# Minibinder mutants against 3-keto-5-aminohexanoate cleavage protein

The target is 3-keto-5-aminohexanoate cleavage protein from the Terrabacteria group.

Target sequence: MMLQVCPNGPHRPGGHPHVPVTVDDIVDAVTAAVAAGAQEVHVHPKAPDGTDSLRPGHVDPVVQALRGRHPDLPIGVTTGAWAVQDPADRLEQVGGWTSRPAYASVNWHEEGADELADLLLDMGIGVEAGLWFVGAAEAFGRYPRAGECTRILIEGTRQDIGQAVAEVKAIASVVAGLGLPVLCHGEGAATWPLFRLAVDAGFDSRIGLEDTFELPDGRMAASNADLVRAAVELMAQD

Starting binder: SLQTEVEFIVERGARRFALDGEALLNEFQAIVAASGGRDVAADLRRFLSESPRATEPFREYVRRSFRPELAQ

Predicted structure:
């Protein structure tokens, strides 16, 4: 079972004090998370104002610094449409990446998902297929190059835990025949329930300040490494 | 259904932009209930234009999360 750290996500500035924004803070957080047991990273590169950016001038330095510090660590980045309004502009920015990550996540409910995935695959960048609901899973199943993707990324976004679990299971059922590895995670209230689901189902999973500020017992997590240590402890209890 | 998919996007977007997700969901659901839900794309457009709680970054996030024919 692979454990990925998601150290920052799209959080606006002023949230948890240890959500890393700068390149140096991201590298420090990932270094501590890897020491705690994380095996891969999913990161959101930032513009100077702390918001998500897909521009090469913001993505390349993060990938370079992470690779320099951790040469064997698979590095993943977001391509979320919220960072770039125009799908053509998103393709142009991603096409300009020179310090290429190992993979990038693509949300299959978003406009232009197939074209973005084609670009990434042609650049030698793996694709995590981001699936938030059944309709997105069905769209991914129709993508001609689905089998070339790195993994299915099932994201439980509903805050009602029963609804989150039901949707995750429905997505997993739709994609079961594709023969791809599955990473499953949740966010907010669904974070730890879906992490436990992933352990029980034999899926890969992730943890980090992107998804939750709380430890499994409800205490405030001190850091990404604190969350990773708690996740490793839960994996050992199976 | 399209309504259910909009609800997933609204809830996640609200959290990402530090907005009251329950209140935003209630606003959208009320618009759908009042219209009878016959044109959820129109209900979404009305919700985005009329919500006193939606910010422009949240509106852009929601618009970008759907195919163009639904966001128009």
């Amino acid at each position: 079972m692979m454990l990925q750290v998601c150290p920052n996500g799209p959080h606006r500035p002023g949230g948890h004090p240890h959500v890393p924004v700068t390149v140096d803070d991201i590298v420090d957080a990932v270094t501590a998370a890897v020491a705690a047991g994380a095996q891969e990273v999913h990161v959101h590169p930032k513009a100077p104002d702390g918001t998500d950016s897909l521009r090469p001038g913001h993505v390349d330095p993060v990938v370079q610094a992470l690779r320099g510090r951790h040469p064997d660590l698979p590095i993943g980045v977001t391509t979320g449409a919220w960072a770039v309004q125009d799908p053509a502009d998103r393709l142009e920015q991603v096409g300009g990446w020179t310090s290429r990550p190992a993979y990038a996540s693509v949300n299959w409910h978003e406009e232009g998902a197939d074209e973005l995935a084609d670009l990434l695959l042609d650049m030698g960048i793996g694709v995590e297929a981001g699936l938030w609901f059944v309709g997105a899973a069905e769209a991914f199943g129709r993508y001609p190059r689905a089998g070339e993707c790195t993994r299915i990324l099932i994201e439980g976004t509903r805050q009602d835990i029963g609804q989150a679990v039901a949707e995750v299971k429905a997505i997993a059922s739709v994609v079961a025949g594709l023969g791809l590895p599955v990473l499953c995670h949740g966010e907010g209230a669904a974070t730890w329930p879906l992490f436990r689901l992933a352990v029980d189902a034999g899926f890969d999973s992730r943890i980090g300040l992107e998804d939750t500020f709380e430890l499994p017992d409800g205490r405030m997590a001190a850091s990404n490494a604190d969350l990773v240590r708690a996740a490793v402890e839960l994996m050992a209890q199976d | 259904s399209l309504q259910t998919e909009v609800e997933f996007i609204v809830e996640r977007g609200a959290r990402r932009f530090a907005l009251d997700g329950e209140a935003l969901l209630n606003e959208f659901q009320a618009i759908v209930a009042a219209s009878g839900g016959r044109d959820v794309a129109a209900d979404l457009r009305r919700f985005l234009s009329e919500s006193p709680r939606a910010t422009e970054p949240f509106r852009e996030y929601v618009r970008r999360s759907f195919r163009p024919e639904l966001a128009q």

All structures and changes in binding here are computed by a model, not measured.

## Helices 1 and 4 of the binder

What does I9Y do in helix 1? The model cannot place the starting binder reliably, so I9 has no assigned partners. The mutant scores below the start, which remains the running best. Its placement is also uncertain, so contacts cannot explain the result.

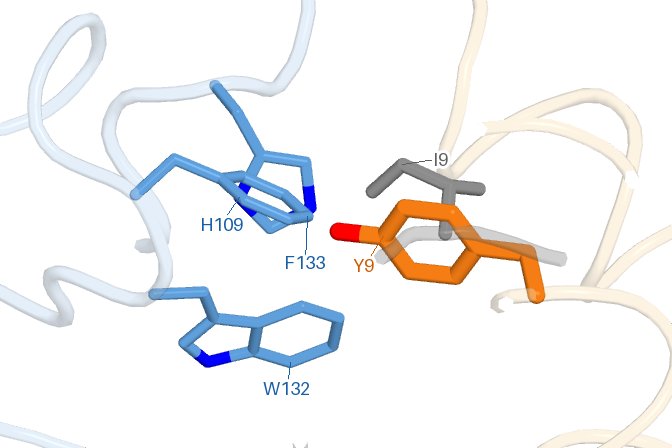
I9Y with target H109, W132 and F133, showing the old side chain in gray, the new one in orange and target residues in blue. Here and below, any dashes link polar atoms that lie close in one sampled model; some don't hold up in repeat predictions, and the text doesn't count them.

How does E7N/R16K/Y61G fare? It alters E7 and R16 in helix 1 and Y61 in helix 4, none with dependable contacts in the start. Predicted affinity decreases. No clear binding mode emerges, and although glycine may destabilize helix 4, no single mutation can be blamed.

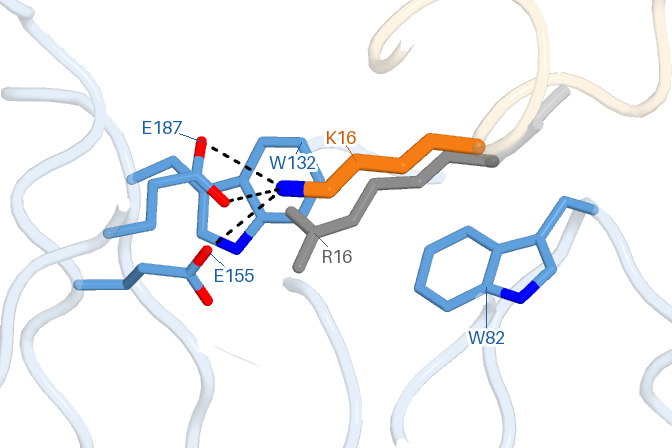
R16K with target W82, W132, E155 and E187, the old binder superimposed on the new pose.

What about reversing a charge in helix 4 with R64E? The partners of R64 are likewise unknown in the start. The mutation is computed to be unfavorable, and there is no trustworthy interface to show why.

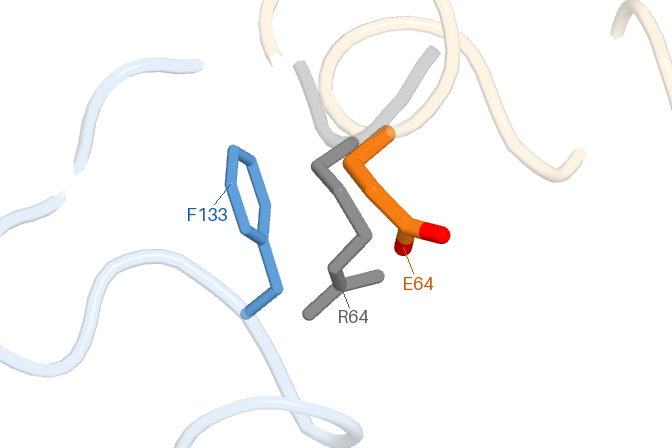
R64E with target F133, the old binder superimposed on the new pose.

What comes of adding a methyl group with S65T? S65, in helix 4, has no assigned contacts either. The mutant scores far above the start and becomes the running best. The binder now has a defined position, with T65 against target H109. The methyl may help seat helix 4, though so small a contact hardly explains the whole gain.

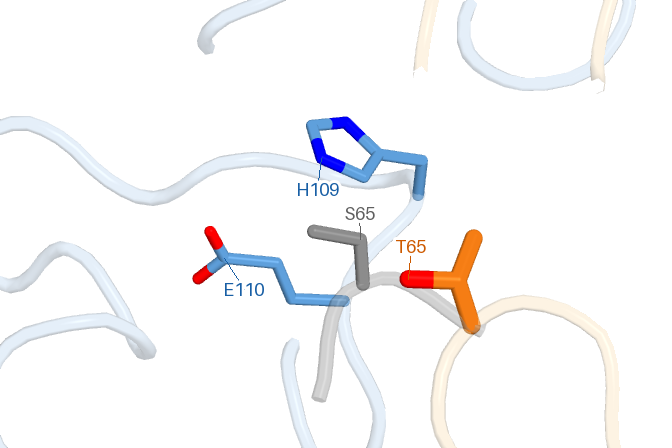
S65T with target H109 and E110.

What happens when I9V takes a methyl group away? In the running best, binder I9 nestles against target H109, W132 and F133. Predicted affinity decreases sharply, and the model can no longer place the binder. Valine may be too short to fill the space between these rings.

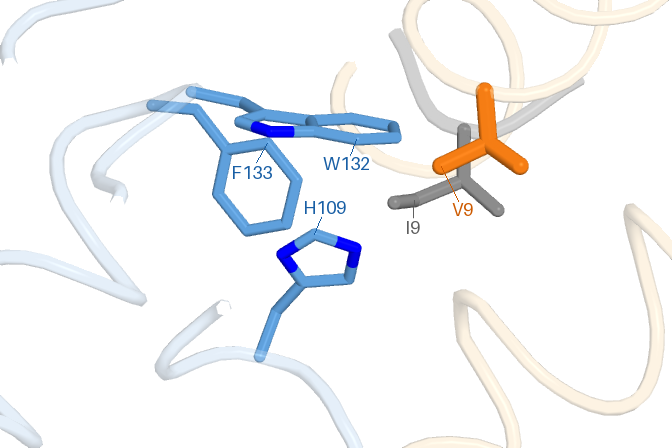
I9V with target H109, W132 and F133.

## Around target E111

How does R67A affect helix 4? Binder R67 forms a salt bridge with target E111. The mutant is expected to be a much weaker binder than the running best. It has no dependable orientation, plausibly because alanine cannot pair with the carboxylate.

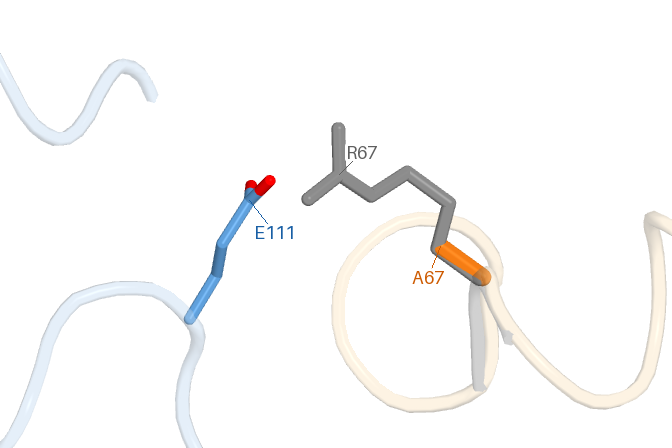
R67A with target E111, the mutant overlaid on the earlier design's pose.

And what if R67E puts an acid there? It replaces the same arginine that pairs with target E111. This mutant scores far below the running best. Its position is unresolved, but glutamate would remove the attraction and could add repulsion.

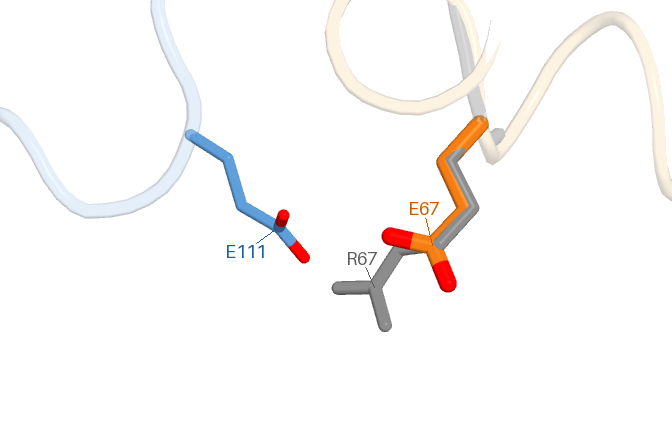
R67E with target E111, the mutant overlaid on the earlier design's pose.

What do the conservative mutations E11Q/F17Y/R67K do together? In helix 1, E11 forms a salt bridge with target R158 and touches target Q159, while F17 rests on target W82. Binder R67 pairs with target E111. By the model, the mutant is far less likely to bind, and no reliable complex appears. Lysine keeps the charge but may lack arginine's reach, although either helix 1 mutation could equally be responsible.

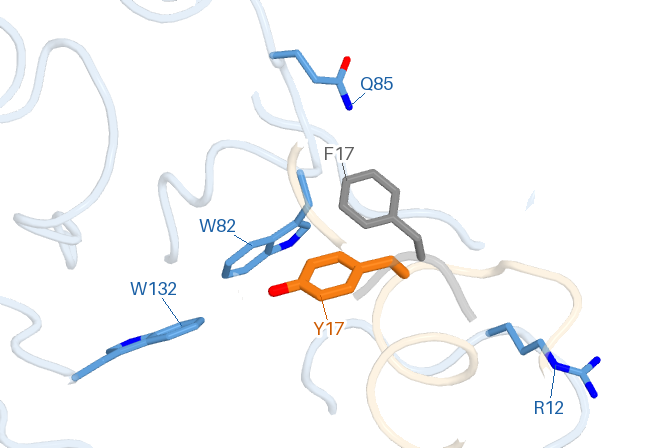
F17Y with target R12, W82, Q85 and W132.

## Around target H109, W132 and F133

How does F8I/R12A/T65S compare? In helix 1, F8 lies against target F133, R158 and E167. Binder R12 touches target W132 and T157 and forms salt bridges with E155 and E187, but sits near the target's positively charged R206. In helix 4, T65 meets target H109. Predicted affinity increases greatly, and all three mutations carry forward in the new running best.

Binder I8 keeps the phenylalanine's partners and adds target W132. A12 still touches target W132 and T157, while the restored S65 only grazes target H109. Elsewhere, binder R15 gains a hydrogen bond to the backbone of target T157, and binder E11 loses its salt bridge to target R158. Smaller side chains and relief from repulsion may let helix 1 sit better, outweighing the lost salt bridges. No mutation can take the credit alone, but threonine at 65 is evidently not required in this setting.

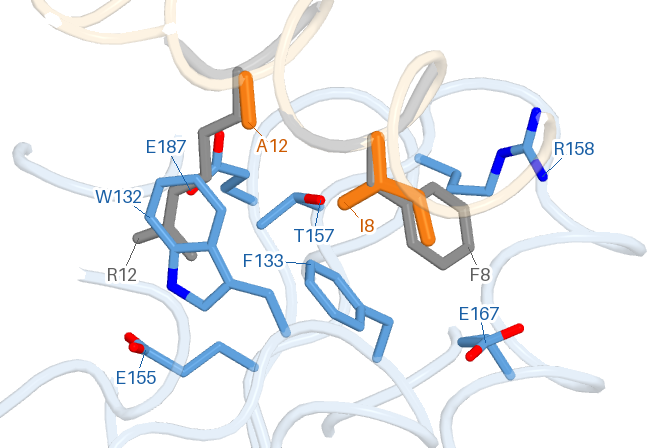
F8I and R12A with target W132, F133, E155, T157, R158, E167 and E187.

What is the effect of E5L/G13Q/S65R? In helix 1, E5 leans on target F133 and G13 brushes target W132, while S65 in helix 4 just reaches target H109. The combination is computed to be highly unfavorable against the new running best. The model finds no settled arrangement. Long side chains at 13 and 65 may crowd the target's rings, though E5L could also contribute.

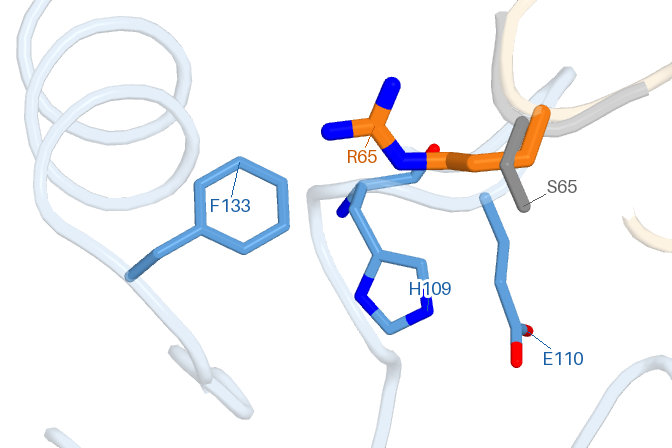
S65R with target H109, E110 and F133, the mutant overlaid on the earlier design's pose.

## The target loops bearing Q85, Q159 and E187

What does the hydrophobic mutation R64I do in helix 4? Binder R64 lies along target Q85, hydrogen bonds to its backbone and forms a salt bridge with target E111. The mutant scores below the running best. I64 touches target A81 and makes a backbone-to-backbone hydrogen bond with E111, while binder R15 loses its hydrogen bond to target T157 and its contact with Q159. The new contacts probably do not make up for arginine's polar interactions, and the effect seems to reach helix 1.

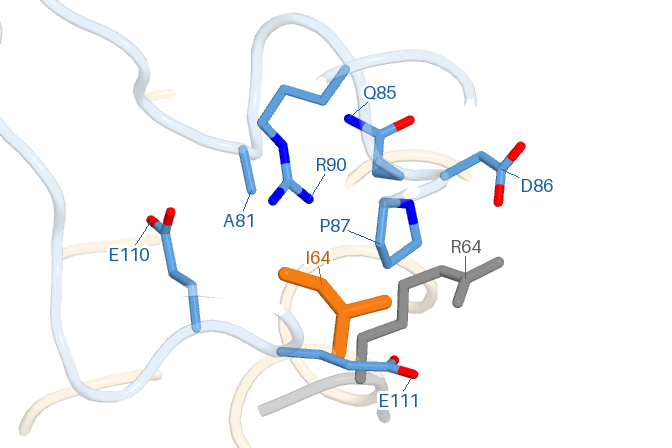
R64I with target A81, Q85, D86, P87, R90, E110 and E111.

Where does I8L/E11H/S65H stand? Binder I8 contacts target W132, F133, R158 and E167. Binder E11 touches target Q159 and hydrogen bonds to its backbone, and S65 skims target H109. The mutant is expected to be a far weaker binder. With its placement uncertain, contacts offer no explanation, though leucine's different branching or either histidine ring might fit poorly.

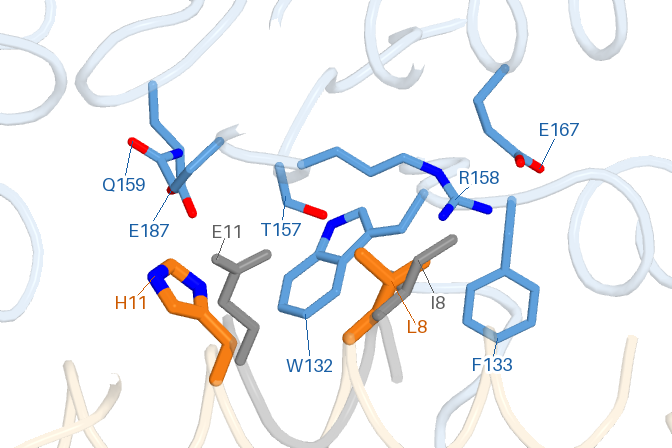
I8L and E11H with target W132, F133, T157, R158, Q159, E167 and E187.

How does the model judge R15L/E60Y/Y61S? In helix 1, R15 hydrogen bonds to the backbone of target T157, touches Q159 and forms a salt bridge with E187. In helix 4, E60 meets target Q85, while Y61 sits against target A81, W82 and E110 and hydrogen bonds to H109 and E110. Predicted affinity decreases steeply, and no dependable binding mode remains. Leucine lacks arginine's polar tip and serine lacks tyrosine's ring, so both helices may lose an anchor. The part played by E60Y is unknown.

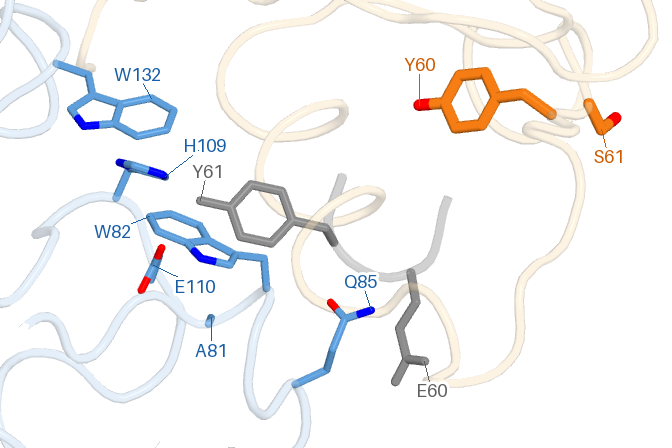
Y61S and E60Y with target A81, W82, Q85, H109, E110 and W132, the mutant overlaid on the earlier design's pose.

What does R16K do by itself? Binder R16, in helix 1, contacts target P10, W82 and W132 and forms a salt bridge with E187. The mutant scores about level with the running best, which keeps its arginine. K16 retains the same partners and the salt bridge, suggesting that either long, positive side chain serves here.

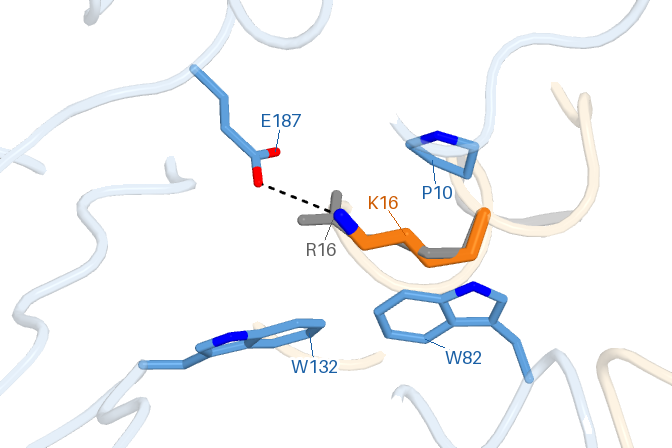
R16K with target P10, W82, W132 and E187.

What follows from E5W/R15L/F17Y, all in helix 1? Binder E5 touches target F133, R15 engages target T157, Q159 and E187, and F17 rests on target W82. By the model, this mutant is much less likely to bind than the running best.

W5 reaches target F133 and G135, and Y17 stays on target W82 while adding a hydrogen bond to its backbone, but L15 has no lasting partner. Binder R64 and R67 gain hydrogen bonds to the target backbone at E111 and W108, respectively. Meanwhile, binder E11 and A12 lose their packing against target Q159 and T157, and Y61 loses its hydrogen bond to target H109. R15L is a plausible cause, since both mutants carrying it fall far short, but it is never tested alone.

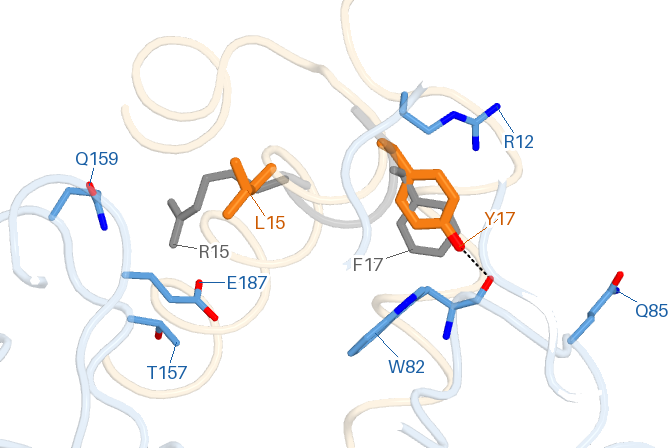
F17Y and R15L with target R12, W82, Q85, T157, Q159 and E187.

## The whole interface

Which design scores highest overall? It is the F8I/R12A/T65S mutant, far above the start and with a confidently predicted interface. Because position 65 returns to serine, it differs from the start only by F8I/R12A.

Final binder: SLQTEVEIIVEAGARRFALDGEALLNEFQAIVAASGGRDVAADLRRFLSESPRATEPFREYVRRSFRPELAQ

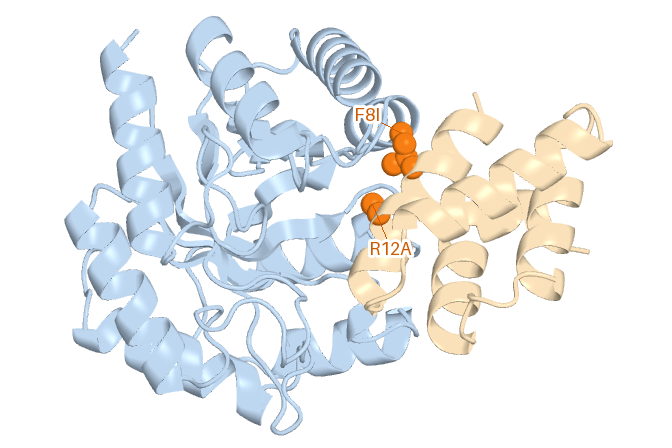
The final complex, with the target in pale blue, the binder in pale orange and the side chains that differ from the start as orange spheres.

What does this target want from a binder? On helix 1, the predictions favor isoleucines at 8 and 9 against target W132 and F133, together with a small, neutral alanine at 12. They favor long, positive side chains facing target E187: arginine at 15, and arginine or lysine at 16. Binder E7, E11 and F17 meet target R158, Q159 and W82, respectively, though none is varied alone.

On helix 4, the predictions favor arginines at 64 and 67 to pair with target E111. The best design also keeps Y61, which combines ring packing with hydrogen bonds, and a small residue at 65.

The predictions argue against shortening I9, making position 64 acidic or hydrophobic, and removing or reversing the charge at 67. Less certainly, because these mutations come in groups, they also disfavor bulk at 13 or 65 and the loss of R15 or Y61.